# Nanobody variants against a HAD family hydrolase

Target hydrolase sequence: MQPADYDVWLFDLDGTLVDTEWSYTREVFDRVGDRVGHEFSDYQAEVLWHGLGGSRDAQLREWGFEPSAFWDAFHDVEDPTARAEATYLHEDAAQVADLDRPTGVVTHCAEFLTEPVMDSLDIGDWFDVVVCCDDDTGWKPDPRPIELALDGLDAGPNHDGVYVGDAESDVGAARNAGLDGVHVERHDPHKRGHCVLGDHRVESFDDLFLAPRCAD

Starting nanobody (VHH) sequence: QVQLQESGGGLVQPGGSLRLSCAASGFTVNDYYMYWVRQAPGEGREWVSVIRPGSGNAYYADSVKGRFTIARDNVKNTLYLLMDSLKSDDTAVYYCAARKDRYITPTSSRHWGQGTQVTVSS

The site centred on the target strand from Val129 to Cys132, bordered by helices and by loops rich in aspartate, including Asp100, Asp128 and Asp154. The binder's CDR3 loop lay against that strand, while CDR2 and several framework residues met the surrounding surface. Numbering is sequential along each chain and follows no antibody scheme.

All structures and binding effects here were computed, and confirming them would take experiments. Each variant was built on the running best and compared with it.

## P106N

Replacing Pro106 in CDR3 with asparagine was predicted to be neutral, and the starting design stayed in place. Proline had rested against target Asp136, Thr137 and Leu148. Asparagine kept the Thr137 contact and hydrogen-bonded to the Asp136 backbone, which may have offset the loss of Leu148.

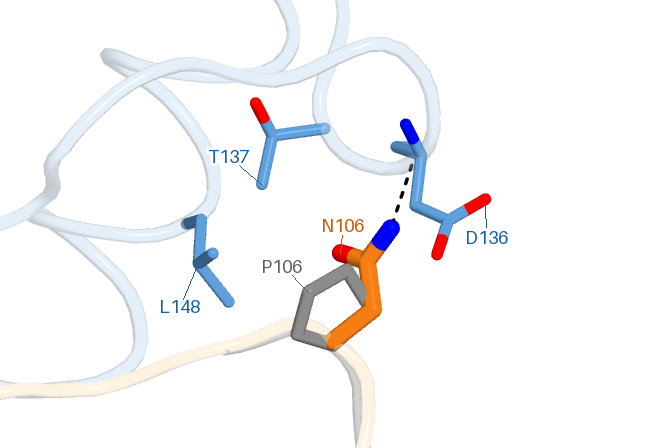
P106N, with the old side chain in gray, the new one in orange, and target Asp136, Thr137 and Leu148 in blue. Only one of the repeated predictions is pictured each time, with dashes for its possible hydrogen bonds; the text counts only contacts that most of the models share.

## R52I

With isoleucine in place of Arg52 in CDR2, the modelled interaction got weaker. Arginine had formed a salt bridge with target Asp128 and hydrogen bonds to the backbone of Asp125 and Trp126. Isoleucine could not be placed reliably, but its inability to make such polar bonds was the likely cause.

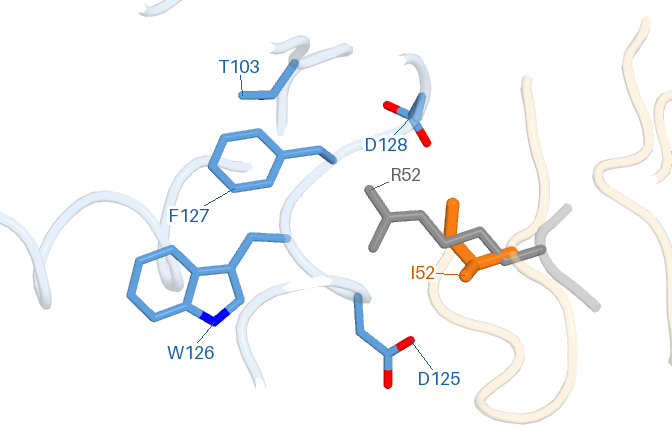
R52I beside target Asp125, Trp126 and Asp128.

## Y35R

Changing Tyr35 in CDR1 to arginine made the nanobody far more likely to bind, by the model. Tyrosine had only grazed target Gly152 and Asp154. Arginine formed a salt bridge with Asp154, lay against Leu153 and hydrogen-bonded to the Gly152 and Leu153 backbone. Binder Glu46 also gained contacts with target Gly156 and Asn158. A long, positive hydrogen-bond donor appeared well matched to this cluster of oxygen atoms, and the variant became the running best.

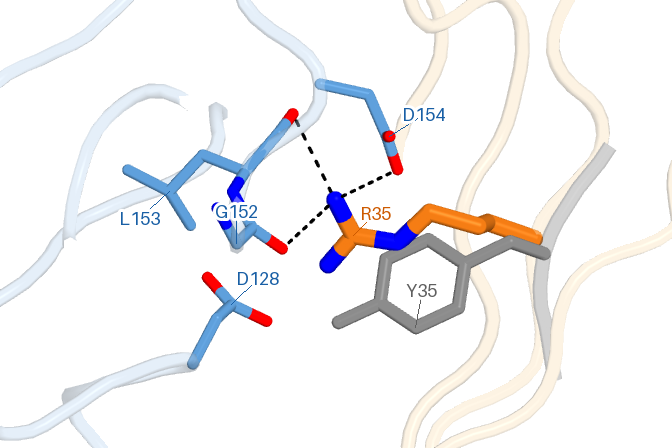
Y35R beside target Gly152, Leu153 and Asp154.

## R52S

Serine at binder position 52 was predicted to be deleterious. It made no lasting contact in place of arginine's bonds to target Asp125, Trp126 and Asp128, and binder Glu46 lost its packing against target Gly156 and His159. Although polar, serine probably lacked the necessary reach and charge.

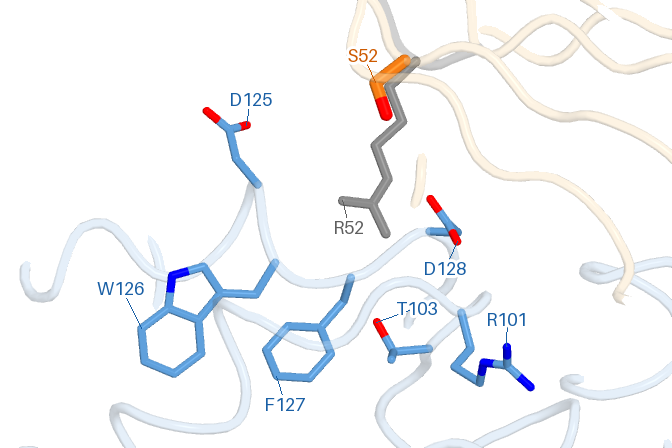
R52S with target Asp125, Trp126 and Asp128.

## I104R

When Ile104 in CDR3 became arginine, the modelled interface deteriorated sharply. Isoleucine had nestled among target Val129, Val131 and Leu148, with its backbone hydrogen-bonded to that of Val130. The arginine's position was uncertain, but burying a large charged group in this hydrophobic patch would plausibly be costly.

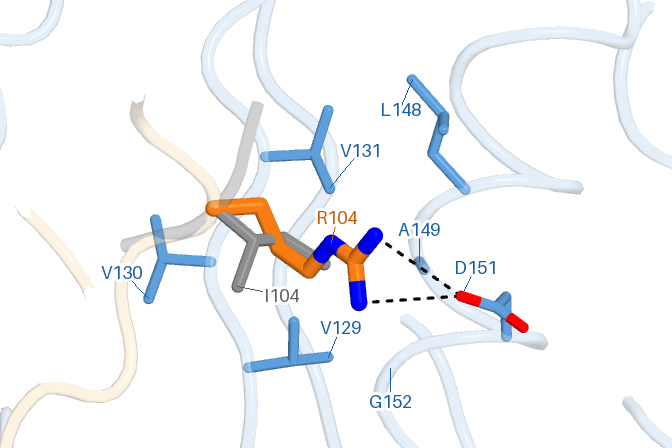
I104R near target Val129, Val130, Val131 and Leu148.

## Y59M

With methionine in place of Tyr59 in CDR2, the modelled interaction got stronger. Methionine retained tyrosine's contacts with target Asp100 and Arg101 and added Pro102, perhaps because a flexible, nonpolar chain followed the loop more closely than a rigid ring. Meanwhile, binder Arg52 traded its hydrogen bond to the target Asp125 backbone for one to Thr103. Y59M joined Y35R in the running best.

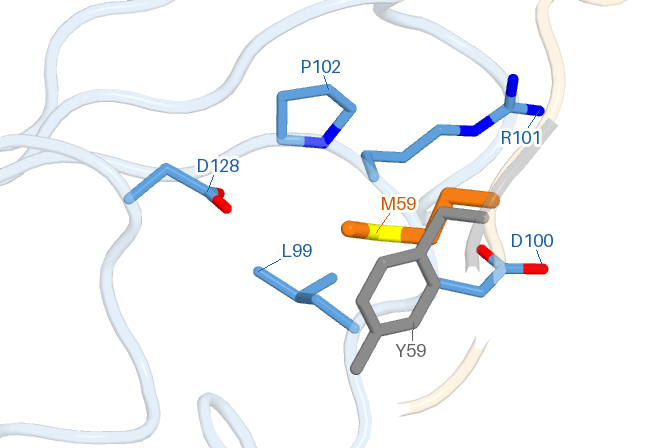
Y59M beside target Asp100, Arg101 and Pro102.

## S109V and R110H

The paired CDR3 mutations S109V and R110H were predicted to be beneficial, and both were carried forward. Neither serine nor valine at 109 engaged the target steadily. Binder Arg110 had formed salt bridges with target Asp151 and Asp154 and hydrogen bonds to the Asp151 and Gly152 backbone, whereas histidine merely brushed Gly152.

Binder Arg35 also lost its contacts with target Gly152 and Leu153, and binder Arg52 switched back from target Thr103 to Asp125. These changes did not explain the gain, and neither mutation could be credited alone.

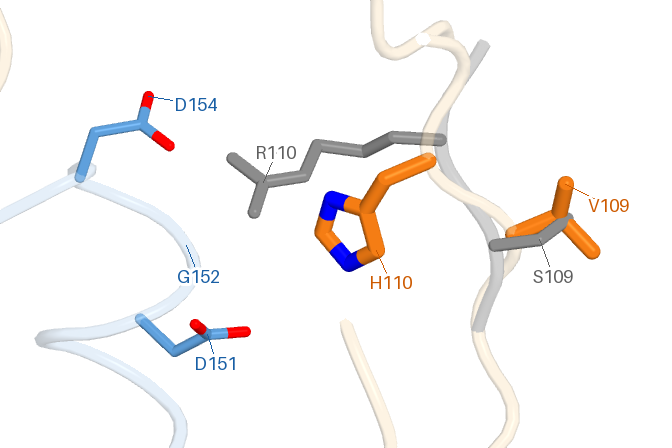
R110H and S109V with target Asp151, Gly152 and Asp154.

## Y103R

Substituting arginine for Tyr103 in CDR3 left the nanobody less likely to bind, by the model. The ring had covered target Glu111, Glu115, Val130 and Cys132. Arginine added a salt bridge with Glu111 but gave up Glu115 and Val130, while neighbouring binder Arg102 lost its bonds to target Gly124 and Asp125 and paired with Asp119. The new charge pairs apparently could not make up for these losses.

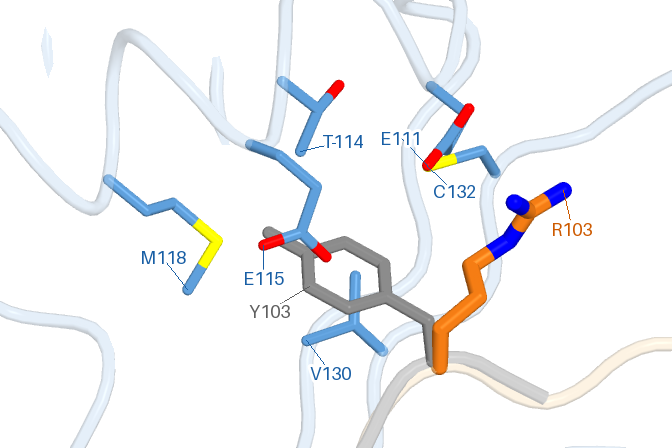
Y103R among target Glu111, Glu115, Val130 and Cys132.

## R102W

Tryptophan in place of the binder's Arg102 was predicted to be harmful. Packing and backbone pairing with target Val130 survived, but the salt bridge to Asp125 and the contacts with Gly124 disappeared. Binder Arg52, Ile104 and Pro106 lost contacts too. This suggested that aromatic bulk was a poor substitute for a positive charge here.

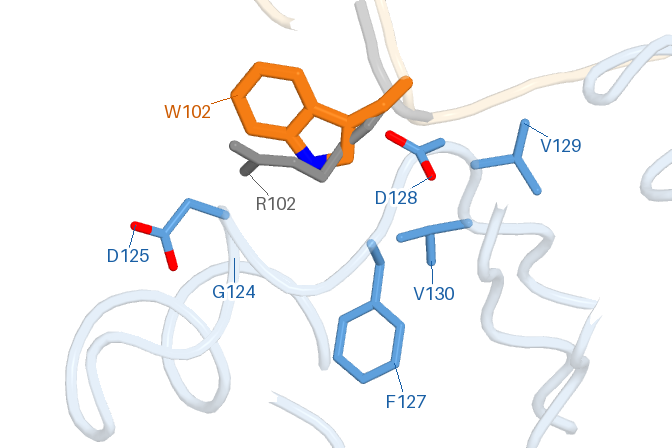
R102W beside target Gly124, Asp125 and Val130.

## I104L

Exchanging binder Ile104 for leucine left the modelled interaction about as strong as before, and isoleucine was retained. Leucine lost contact with target Val131 but preserved the packing on Val129 and Leu148 and the backbone bond to Val130. The patch seemed to tolerate a different shape if size and hydrophobicity were similar.

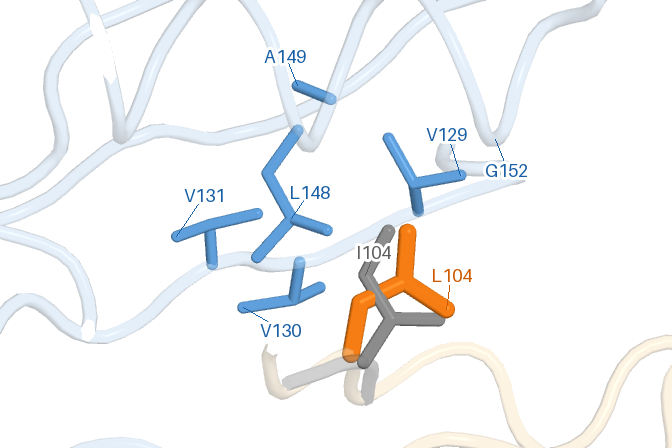
I104L with target Val129, Val130, Val131 and Leu148.

## R35K

On changing binder Arg35 to lysine, the modelled interaction got much weaker. Lysine kept the salt bridge with target Asp154 and even added a hydrogen bond to the Gly152 backbone, so its own contacts did not account for the drop. Elsewhere, binder Tyr33, Glu43 and Glu46 lost contacts with target Asp128, Asn158 and His159, respectively. Arginine's broad guanidinium group may have supported the wider fit in a way that charge alone could not.

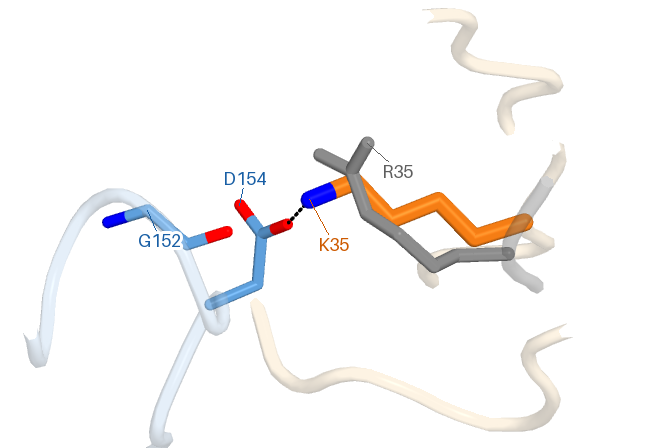
R35K near target Gly152 and Asp154.

## M59Y and D101S

Restoring tyrosine at binder position 59 while changing Asp101 in CDR3 to serine was predicted to be deleterious. Tyrosine touched target Asp100 and Arg101 but missed Pro102, and binder Glu43 lost its hydrogen bond to target Asn158. Neither residue at binder position 101 made a persistent contact. The result agreed with the earlier preference for methionine, though an effect of D101S could not be separated out.

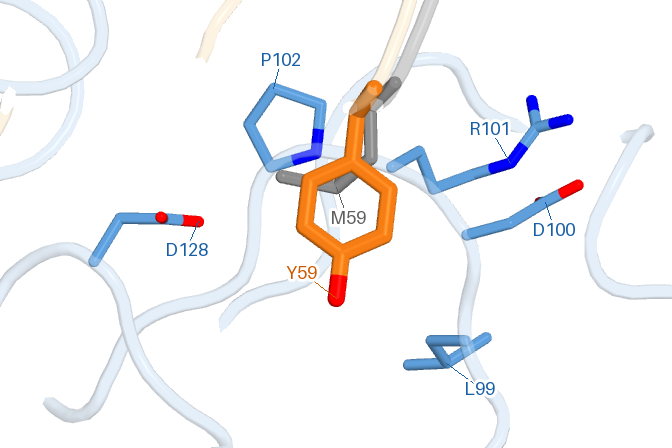
M59Y with target Asp100, Arg101 and Pro102.

## R99L and I104S

With R99L and I104S together in CDR3, the modelled interface deteriorated severely. Binder Arg99 had donated hydrogen bonds to the backbone of target Asp128 and Gly152, residues that leucine hardly reached. Serine at 104 preserved the backbone pairing with target Val130 but shed the packing on Val129, Val131 and Leu148. New contacts from binder Arg35 and His110 did not appear to compensate, and either mutation or both could have driven the decline.

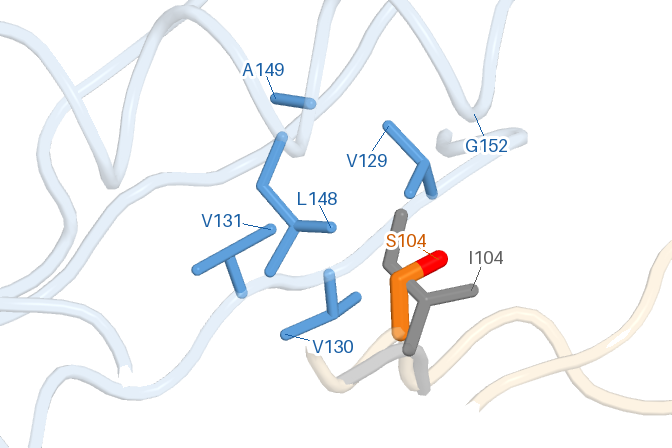
I104S beside target Val129, Val130, Val131 and Leu148.

## R52Q

Glutamine at binder position 52 made the design far less likely to bind, by the model. It held on to the target Asp125 backbone but lost arginine's hydrogen bond to Trp126 and salt bridge to Asp128. Binder Tyr33, Glu43 and Glu46 also lost contacts. Together with the isoleucine and serine results, this pointed to a need for arginine's charge and reach.

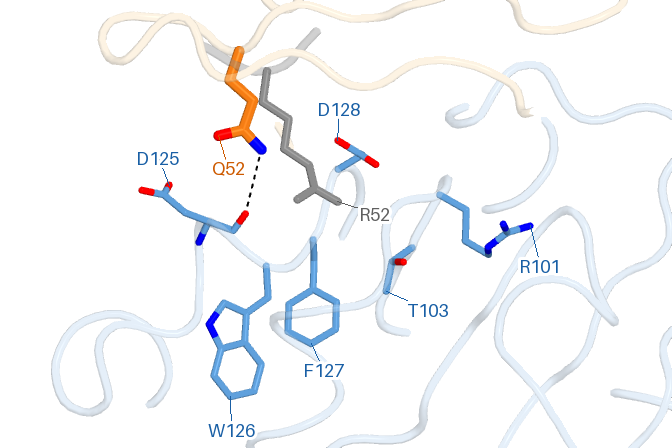
R52Q near target Asp125, Trp126 and Asp128.

## M59R

Mutating binder Met59 to arginine was predicted to be harmful. Arginine stayed against target Asp100 and Arg101 and hydrogen-bonded to the Leu99 backbone, but like tyrosine it missed Pro102. That lost packing may have mattered more than the added bond, and a positive charge beside target Arg101 could also have been unfavourable.

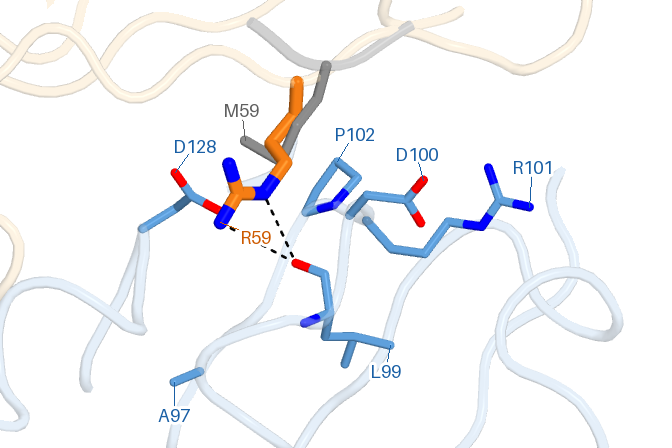
M59R beside target Leu99, Asp100, Arg101 and Pro102.

## Y103F

Phenylalanine in place of binder Tyr103 was predicted to be harmless, though it brought no clear gain and was not adopted. It preserved the contacts with target Glu111, Glu115, Val130 and Cys132 and added Thr114. Tyrosine's hydroxyl therefore seemed dispensable as long as the ring remained.

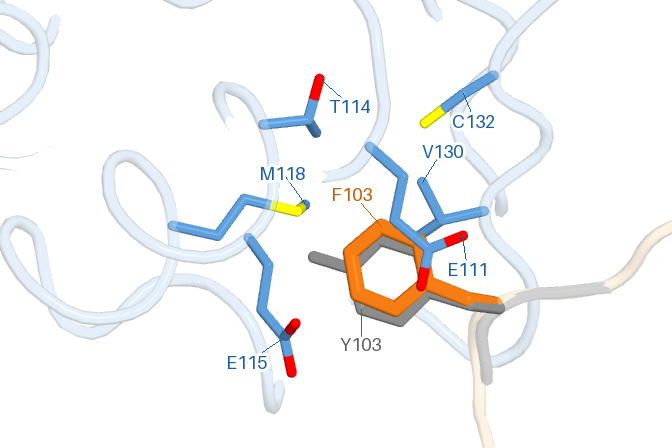
Y103F among target Glu111, Thr114, Glu115, Val130 and Cys132.

## Y103L

When binder Tyr103 became leucine, the modelled interaction got weaker. Leucine reached target Glu111 and Val130 but not Glu115 or Cys132, and binder Ile104 lost its contact with target Val131. Alongside the arginine and phenylalanine variants, this implied that the surface favoured a broad aromatic face.

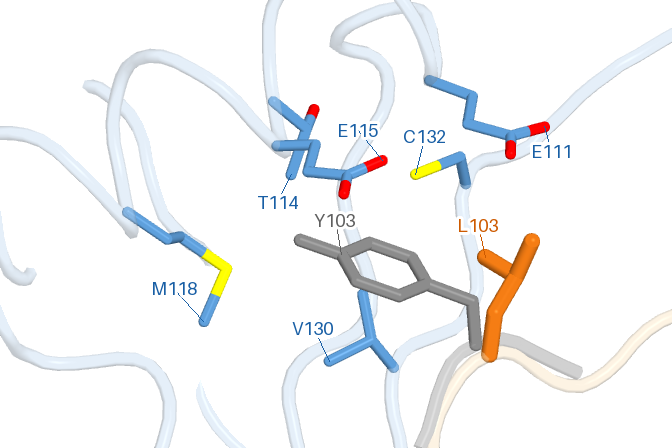
Y103L with target Glu111, Glu115, Val130 and Cys132.

## R99K

With lysine replacing binder Arg99, the modelled interface deteriorated. Arginine had linked the backbone of target Asp128 and Gly152, whereas lysine bonded only to Asp128. Its compact amino group probably could not span the gap as the forked guanidinium did.

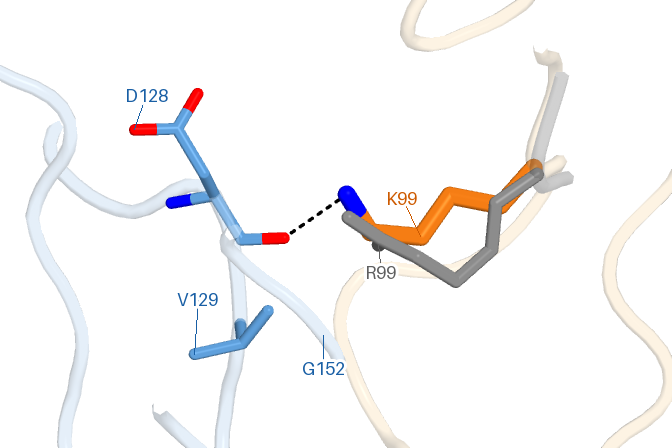
R99K near target Asp128, Val129 and Gly152.

## The final design

The overall best carried Y35R, Y59M, S109V and R110H. By the model it was far more likely to bind than the starting design, and its interface was predicted with confidence.

Final nanobody sequence: QVQLQESGGGLVQPGGSLRLSCAASGFTVNDYYMRWVRQAPGEGREWVSVIRPGSGNAMYADSVKGRFTIARDNVKNTLYLLMDSLKSDDTAVYYCAARKDRYITPTSVHHWGQGTQVTVSS

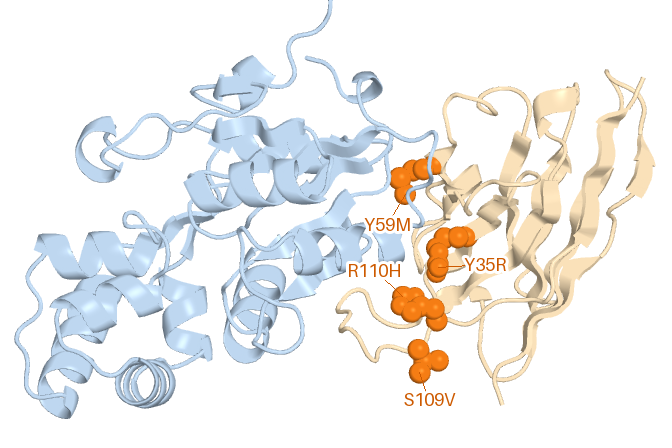
The whole final complex, with the target in pale blue, the binder in pale orange, and the side chains changed by Y35R, Y59M, S109V and R110H as orange spheres.

## What this target wants from a binder

At the centre of the site, the predictions favoured a CDR3 whose backbone paired with target Val130 through binder positions 102 and 104. Binder position 103 did best with an aromatic ring, tyrosine or phenylalanine. Position 104 suited isoleucine or leucine, packed against target Val129 and Leu148.

Around that core, they favoured arginine at binder positions 35, 52 and 102, facing target Asp154, Asp128 and Asp125, respectively, and at binder position 99, bridging backbone oxygens. Methionine was the best residue tried at 59, plausibly through its contact with target Pro102. Binder position 106 accepted proline or asparagine, and Val109 with His110 was favoured as a pair, for reasons the contacts left open.

The predictions argued against replacing those arginines, even with lysine at 35 or 99, and against removing the ring at 103. They also discouraged adding positive charge merely because the target is acidic: arginine was predicted to be harmful at binder positions 59 and 103, and severely so at 104, all places where an uncharged side chain that packed well was preferred.